User: How can a small binder cover the greasy side chains on a target helix while satisfying the charged ones around them? The target is a bacterial RelE family toxin from a toxin-antitoxin system.

Target: MKFVLARTKKFKKSFKKLHLKDKDEAIYIDVVSKLLNGIPLDKKYKDHLLKGNTEQYKECHLKPDLLLIYRLHKNEVQLIDIGSHSELFE

Starting minibinder: DEAIREAREAFERELERARASGLSDDEYDFQAIAIRLWLELDARLRPELFRLFREAFRRFEELQ

Computed backbone of the complex, before any changes:
């Protein structure tokens, strides 16, 4: 099943602030492409459900310290936030 | 060149498919279409498509 892309205001703000460079932007596009096409992410991205989160948010590691917070809801891939571990959780 | 024409044809096909499906017309998610085509066209491995798709993503992100 193919999904539609949705992005929160928080995600858009965080994404603009990151100013991803060529390689990092390509990783982001590649991962989101897989999510939209319903393709399982490679294990290296450490995709998992956020512990203790009642909204069913998931986290994957685009890079060791670049995290994408997202949710699969209805037929949408919802991008919730993006950033380093300290930016997202501290 | 030929890779760029292939990508444009694929994009036009997806856009027509979206219109025919009766999905919302007021805001086509061009970024989502381009992201879906990223894998189909191996854009990561094809330099001209790599640059084309990245430019498209940046332009649509600025419009958001």
């Amino acid at each position: 099943m193919k999904f539609v892309l949705a992005r929160t205001k928080k995600f858009k703000k965080s994404f603009k602030k990151l100013h991803l460079k060529d390689k990092d932007e390509a990783i982001y596009i590649d991962v989101v492409s897989k999510l939209l096409n319903g393709i399982p992410l490679d294990k290296k991205y450490k995709d998992h459900l956020l512990k203790g989160n009642t909204e069913q948010y998931k986290e994957c590691h685009l890079k060791p310290d670049l995290l994408l917070i997202y949710r699969l809801h209805k037929n949408e891939v919802q991008l919730i936030d993006i950033g380093s571990h300290s930016e997202l959780f501290e | 060149d030929e890779a760029i024409r292939e990508a444009r044809e694929a994009f036009e096909r997806e856009l027509e498919r979206a219109r025919a499906s009766g999905l919302s017309d007021d805001e086509y998610d061009f970024q989502a279409i381009a992201i879906r085509l990223w894998l189909e066209l191996d854009a990561r491995l094809r330099p001209e498509l790599f640059r084309l798709f990245r430019e498209a993503f940046r332009r649509f992100e600025e419009l958001q």

Expert: It has to balance nonpolar packing against the cost of pulling charges out of water. Every structure and binding change here is a computed prediction, not an observation. Residues belong to the binder unless marked as the target's, and each variant is compared with the template, the best design so far.

User: Trp38 lies against target Ile29, Asp30 and Ser33, hydrogen bonding to that aspartate; Phe57 has no stable contact. Does p.Trp38Phe with p.Phe57Trp reduce affinity?

Expert: Yes, predicted affinity falls, and no reliable pose emerges. Phenylalanine lacks the indole NH that donates the hydrogen bond, though either mutation could be responsible.

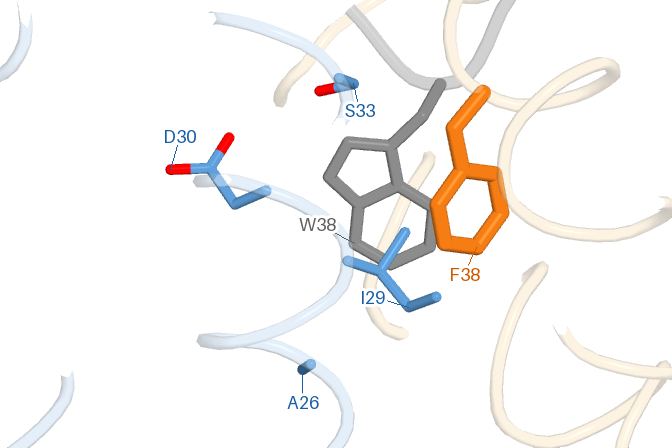
The p.Trp38Phe site, old side chain gray and new orange, with target Ala26, Ile29, Asp30 and Ser33 in blue. Each close-up shows one of several predicted models, with close polar atoms joined by dashes; some don't hold up in repeat predictions, and the text doesn't count them.

User: Asp29 has no lasting contact. Is p.Asp29Val with p.Trp38Gln, replacing the same tryptophan, an upgrade?

Expert: No, it's a predicted downgrade, with an uncertain pose. Glutamine can donate hydrogen bonds but may miss the ring's broad packing; valine's share is unknown.

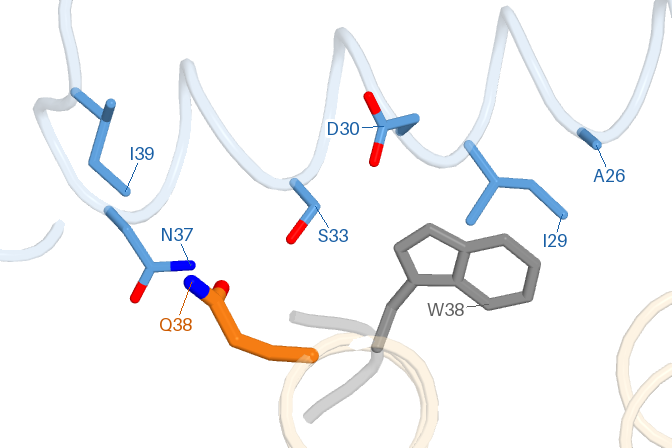
Here p.Trp38Gln is overlaid on the earlier pose, near target Ile29, Asp30 and Ser33.

User: Phe53 has no consistent partner on the target. Could p.Phe53Tyr boost binding?

Expert: Yes, predicted binding rises greatly, and this becomes the template. Tyr53 hydrogen bonds to target Glu25 and rests against target Glu25 and Ile29, while Ile35 gains contact with target Tyr28. The added hydroxyl probably anchors the ring to the carboxylate.

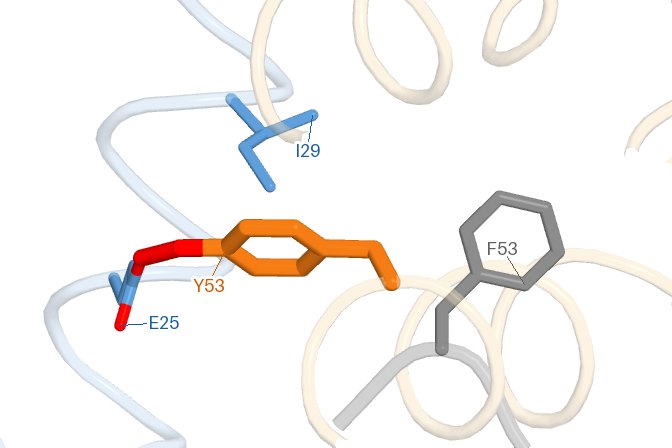
The p.Phe53Tyr site with target Glu25 and Ile29, the old binder overlaid on the new pose.

User: Asp29 now grazes target Arg7, and Arg36 touches target Met1. What's the likely effect of p.Asp29Glu with p.Arg36Met?

Expert: A large loss in binding is predicted. No dependable pose forms, and those modest contacts don't explain so large a drop.

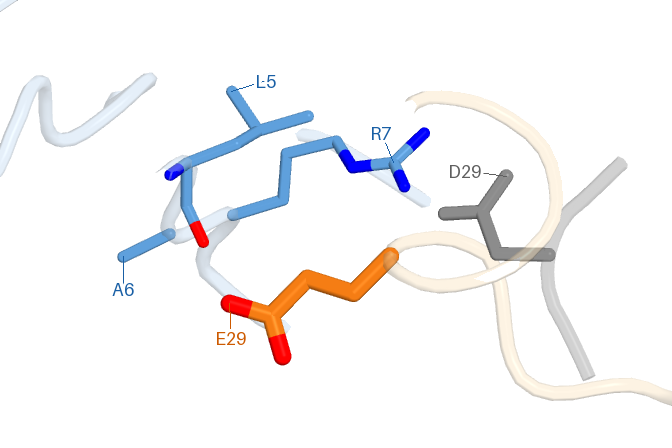
Here p.Asp29Glu is overlaid on the earlier pose, beside target Leu5, Ala6 and Arg7.

User: Phe57 still lacks a regular contact. Does the variant with p.Phe57Trp alone show enhanced affinity?

Expert: No, computed affinity is comparable, so the template stays. Tryptophan finds no partner either, suggesting that losing Trp38 is what hurts the first variant.

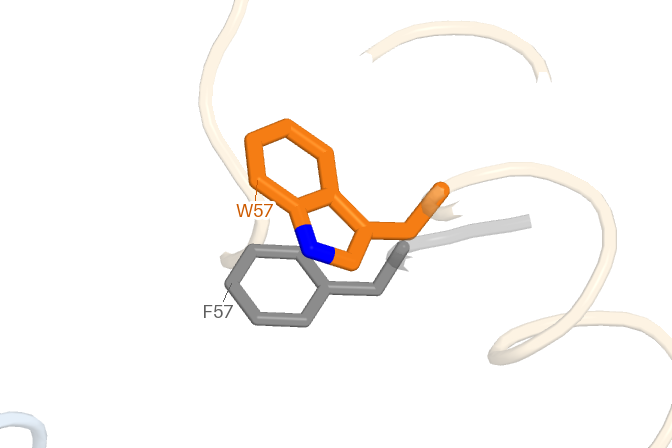
The p.Phe57Trp site, with no target residue close enough to draw.

User: Leu39 rests on target Ser33, Lys34 and Asn37. Does p.Leu39Ala reduce affinity?

Expert: No, predicted affinity stays about level, and the mutation isn't kept. Alanine only brushes target Ser33 and Asn37, while Glu27 gains a salt bridge to target Lys16. The leucine's packing may be dispensable, or offset by that bridge.

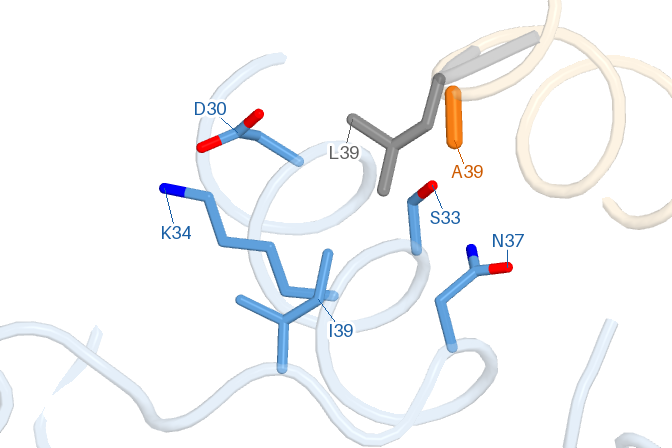
The p.Leu39Ala site with target Ser33, Lys34 and Asn37.

User: Asp29 skims target Arg7, and Tyr53 hydrogen bonds to target Glu25. Is p.Asp29Glu with p.Tyr53His an upgrade?

Expert: No, it's a steep predicted downgrade, without a trustworthy pose. Histidine may be too short to reach the carboxylate, but p.Asp29Glu appears in another large loss and is also suspect.

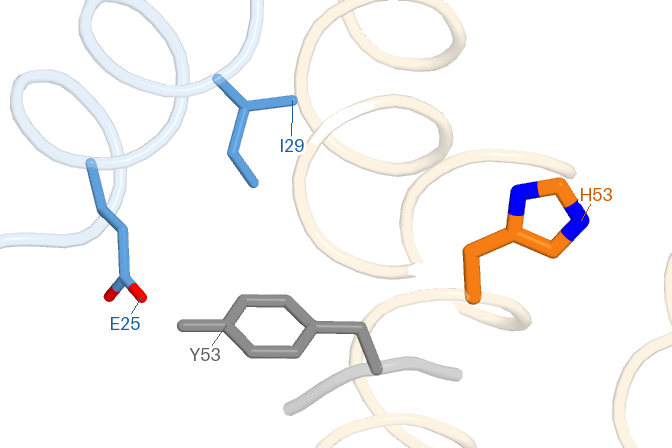
Here p.Tyr53His is overlaid on the earlier pose, beside target Glu25 and Ile29.

User: Arg54 forms salt bridges with target Asp22 and Glu25, sharing the latter with Tyr53. Could p.Tyr53Arg with p.Arg54Tyr boost binding?

Expert: No, predicted binding falls sharply, and the pose is unresolved. The same side chains are present in swapped order, so their placement seems to matter.

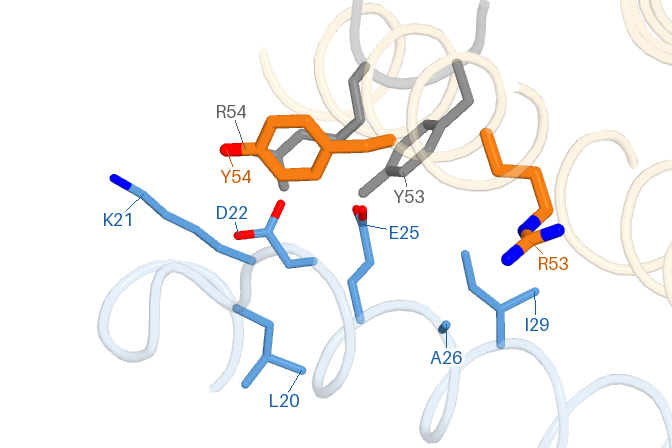
The p.Tyr53Arg and p.Arg54Tyr sites with target Asp22, Glu25 and Ile29.

User: Phe50 covers target Asp22, Glu25, Ala26 and Ile29. What's the likely effect of p.Phe50Leu?

Expert: A gain in binding is expected, and the mutation joins the template. Leucine touches only target Asp22 and Glu25, while Trp38 picks up target Ala26. Gln31 loses hydrogen bonds to target Arg7 and Tyr28, and Ile35 loses that tyrosine too. A smaller side chain may let the helices settle better, but the contacts don't clearly explain the gain.

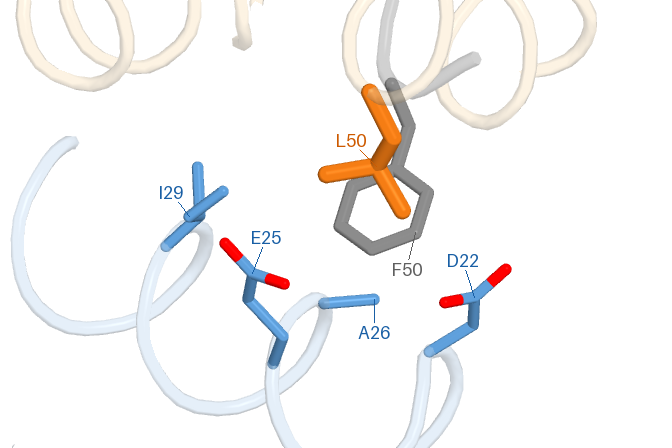
The p.Phe50Leu site with target Asp22, Glu25, Ala26 and Ile29.

User: Leu45 makes no persistent target contact. Does the p.Leu45Gly variant show enhanced affinity?

Expert: No, predicted affinity is greatly diminished, with no convincing pose. Glycine is flexible and lacks a side chain, so it may destabilize the binder's third helix.

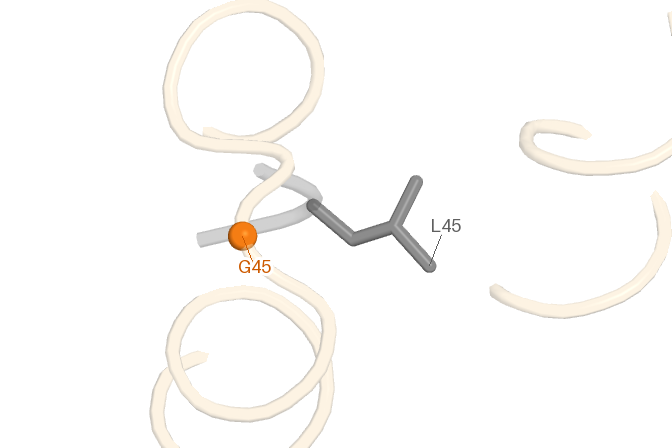
Here p.Leu45Gly is overlaid on the earlier pose, with no target residue near enough to draw.

User: Leu23, in a loop, has no stable contact. Binder Tyr28 touches target Arg7, Lys12 and Phe15, hydrogen bonding through its backbone to that arginine and also to the backbones of target Lys12 and Lys16. Does p.Leu23Glu with p.Tyr28Phe reduce affinity?

Expert: No, it raises predicted affinity, and both mutations enter the template. Glu23 finds no partner. Phe28 keeps the bond to target Arg7, loses the other hydrogen bonds and extends its packing to target Phe11 and Lys16. Gln31 again bonds to target Tyr28. A ring without the hydroxyl may seat better here, although neither mutation is tested alone.

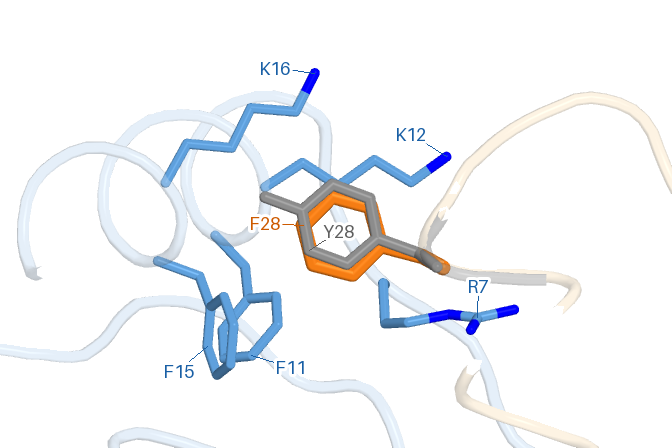
The p.Tyr28Phe site with target Arg7, Phe11, Lys12, Phe15 and Lys16.

User: Asp26 forms a salt bridge with target Lys12, and Leu50 meets target Asp22 and Glu25. Is p.Asp26Met with p.Leu50Lys an upgrade?

Expert: No, it's a major predicted downgrade. Lys50 bridges to both acids, but Met26 has no lasting contact, Asp29 loses a salt bridge to target Arg7, and Phe28 leaves target Phe11. New charge pairs apparently don't make up for these losses, though the blame can't be divided.

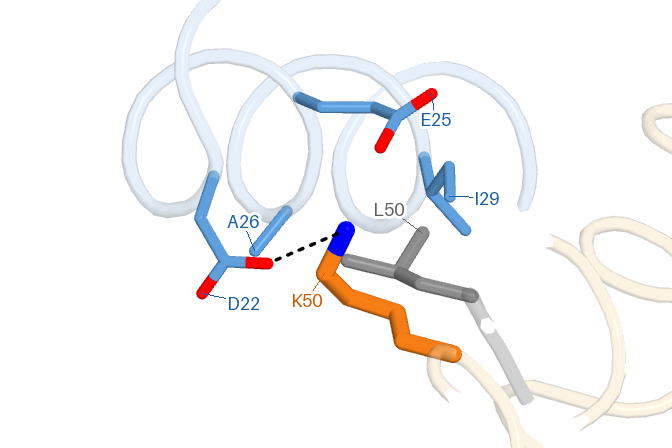
The p.Leu50Lys site with target Asp22, Glu25 and Ala26.

User: Trp38 and Tyr53 hydrogen bond to target Asp30 and Glu25, respectively. Could p.Trp38Phe with p.Tyr53Leu boost binding?

Expert: No, expected binding drops steeply, and the binder can't be placed reliably. Removing both donors plausibly leaves those carboxylates less well satisfied.

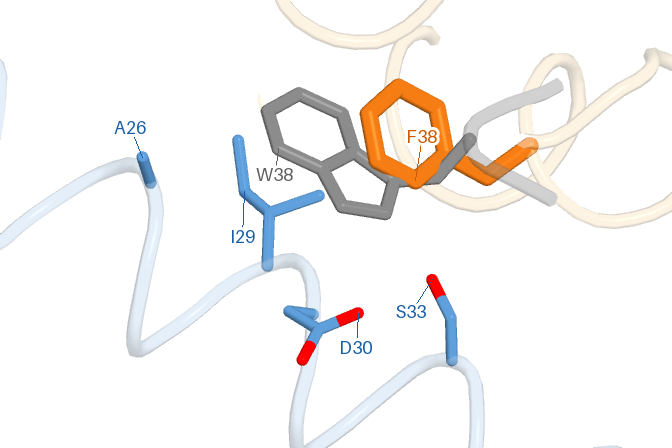
The p.Trp38Phe site with target Ala26, Ile29, Asp30 and Ser33.

User: Phe28 nestles by target Phe11 and Phe15, and Leu39 against target Ser33 and Lys34. What's the likely effect of p.Phe28Ile with p.Leu39Pro?

Expert: A heavy loss in binding is predicted. Ile28 holds no steady contact, Pro39 only skims target Ser33 and Asn37, and Asp26 loses its salt bridge. Isoleucine may not fill the ring's space, and proline may distort the second helix.

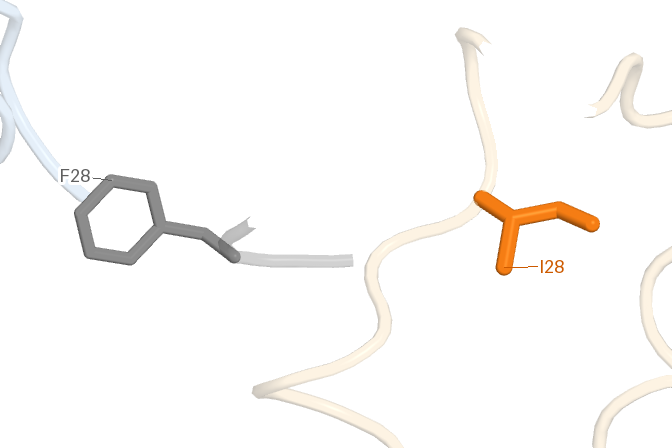
The p.Phe28Ile site, the old binder overlaid on the new pose, with no target residue close enough to draw.

User: Ile35 sits on target Ile29, Val32 and Ser33, and Leu50 on target Asp22 and Glu25. Does the variant with p.Ile35Pro and p.Leu50Gly show enhanced affinity?

Expert: No, modelled affinity is much diminished, with no clear pose. Both replacements suit helices poorly, so the fold may suffer along with the packing.

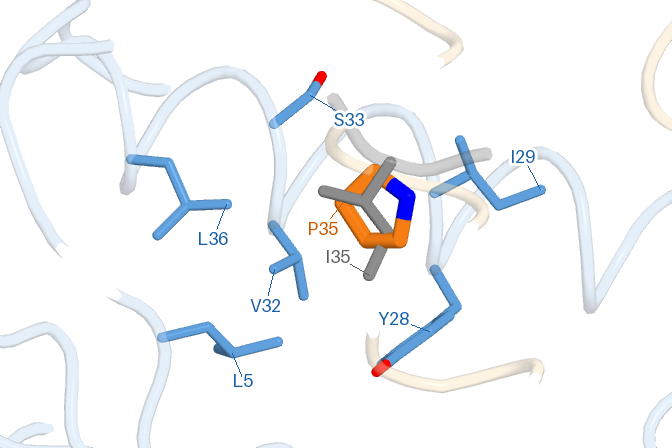
The p.Ile35Pro site with target Ile29, Val32, Ser33 and Leu36.

User: Does p.Ile35His alone, on that same largely nonpolar patch, reduce affinity?

Expert: Yes, it greatly reduces predicted affinity. Histidine contacts target Ile29, Val32 and Leu36 and hydrogen bonds to target Ser33, but Phe28 and Asp29 lose their bonds to target Arg7. Burying a polar ring here probably costs more than the new bond repays.

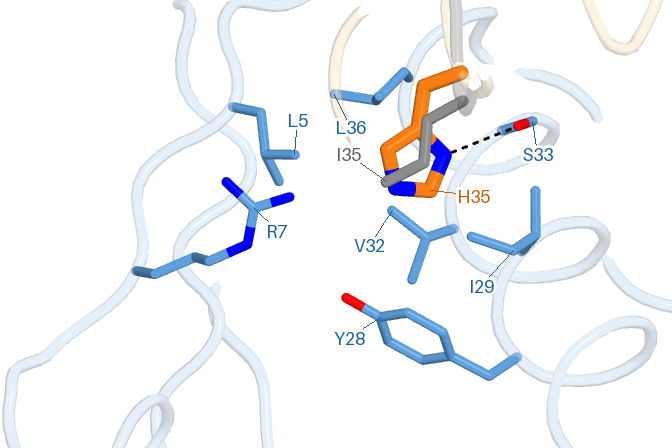
The p.Ile35His site with target Ile29, Val32, Ser33 and Leu36.

User: Arg36 leans on target Met1. Is p.Arg36Glu an upgrade?

Expert: No, it's a predicted sideways move, and the template stays. Glu36 still touches that methionine, so charge seems unimportant here. Asp26 switches to target Lys16 as Asp25 takes over target Lys12, perhaps offsetting the contacts that Phe28 loses.

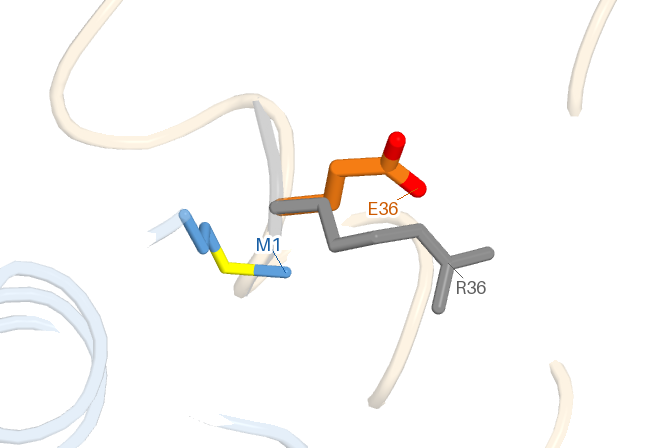
The p.Arg36Glu site with target Met1.

User: Which design ranks best overall?

Expert: The one carrying p.Leu23Glu, p.Tyr28Phe, p.Phe50Leu and p.Phe53Tyr, which is predicted to bind far better than the start.

Its sequence: DEAIREAREAFERELERARASGESDDEFDFQAIAIRLWLELDARLRPELLRLYREAFRRFEELQ

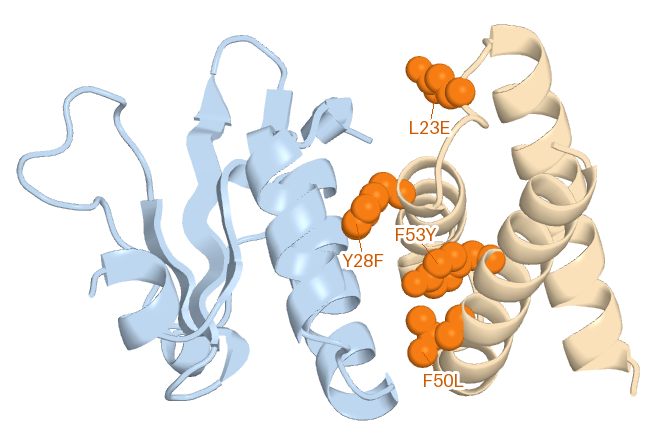
The final complex, target pale blue and binder pale orange, with side chains that differ from the start as orange spheres.

User: What does this target want from a binder?

Expert: The predictions favor aromatic hydrogen bond donors facing its acids: Tyr53 for target Glu25 and, on less direct evidence, Trp38 for target Asp30. They favor nonpolar side chains on its greasy patches, with Ile35 on target Ile29 and Val32, and Phe28 by target Phe11 and Phe15. At position 50, leucine is preferred to phenylalanine.

Complementary charges surround this core in the best model. Asp26 and Asp29 pair with target Lys12 and Arg7, Arg46 with target Asp30, and Arg54 with target Asp22 and Glu25. Positions 36, 39 and 57 tolerate glutamate, alanine and tryptophan, respectively.

The predictions argue against histidine at 35, swapping residues 53 and 54, and putting glycine or proline into the helices, even at a position with no steady hold on the target.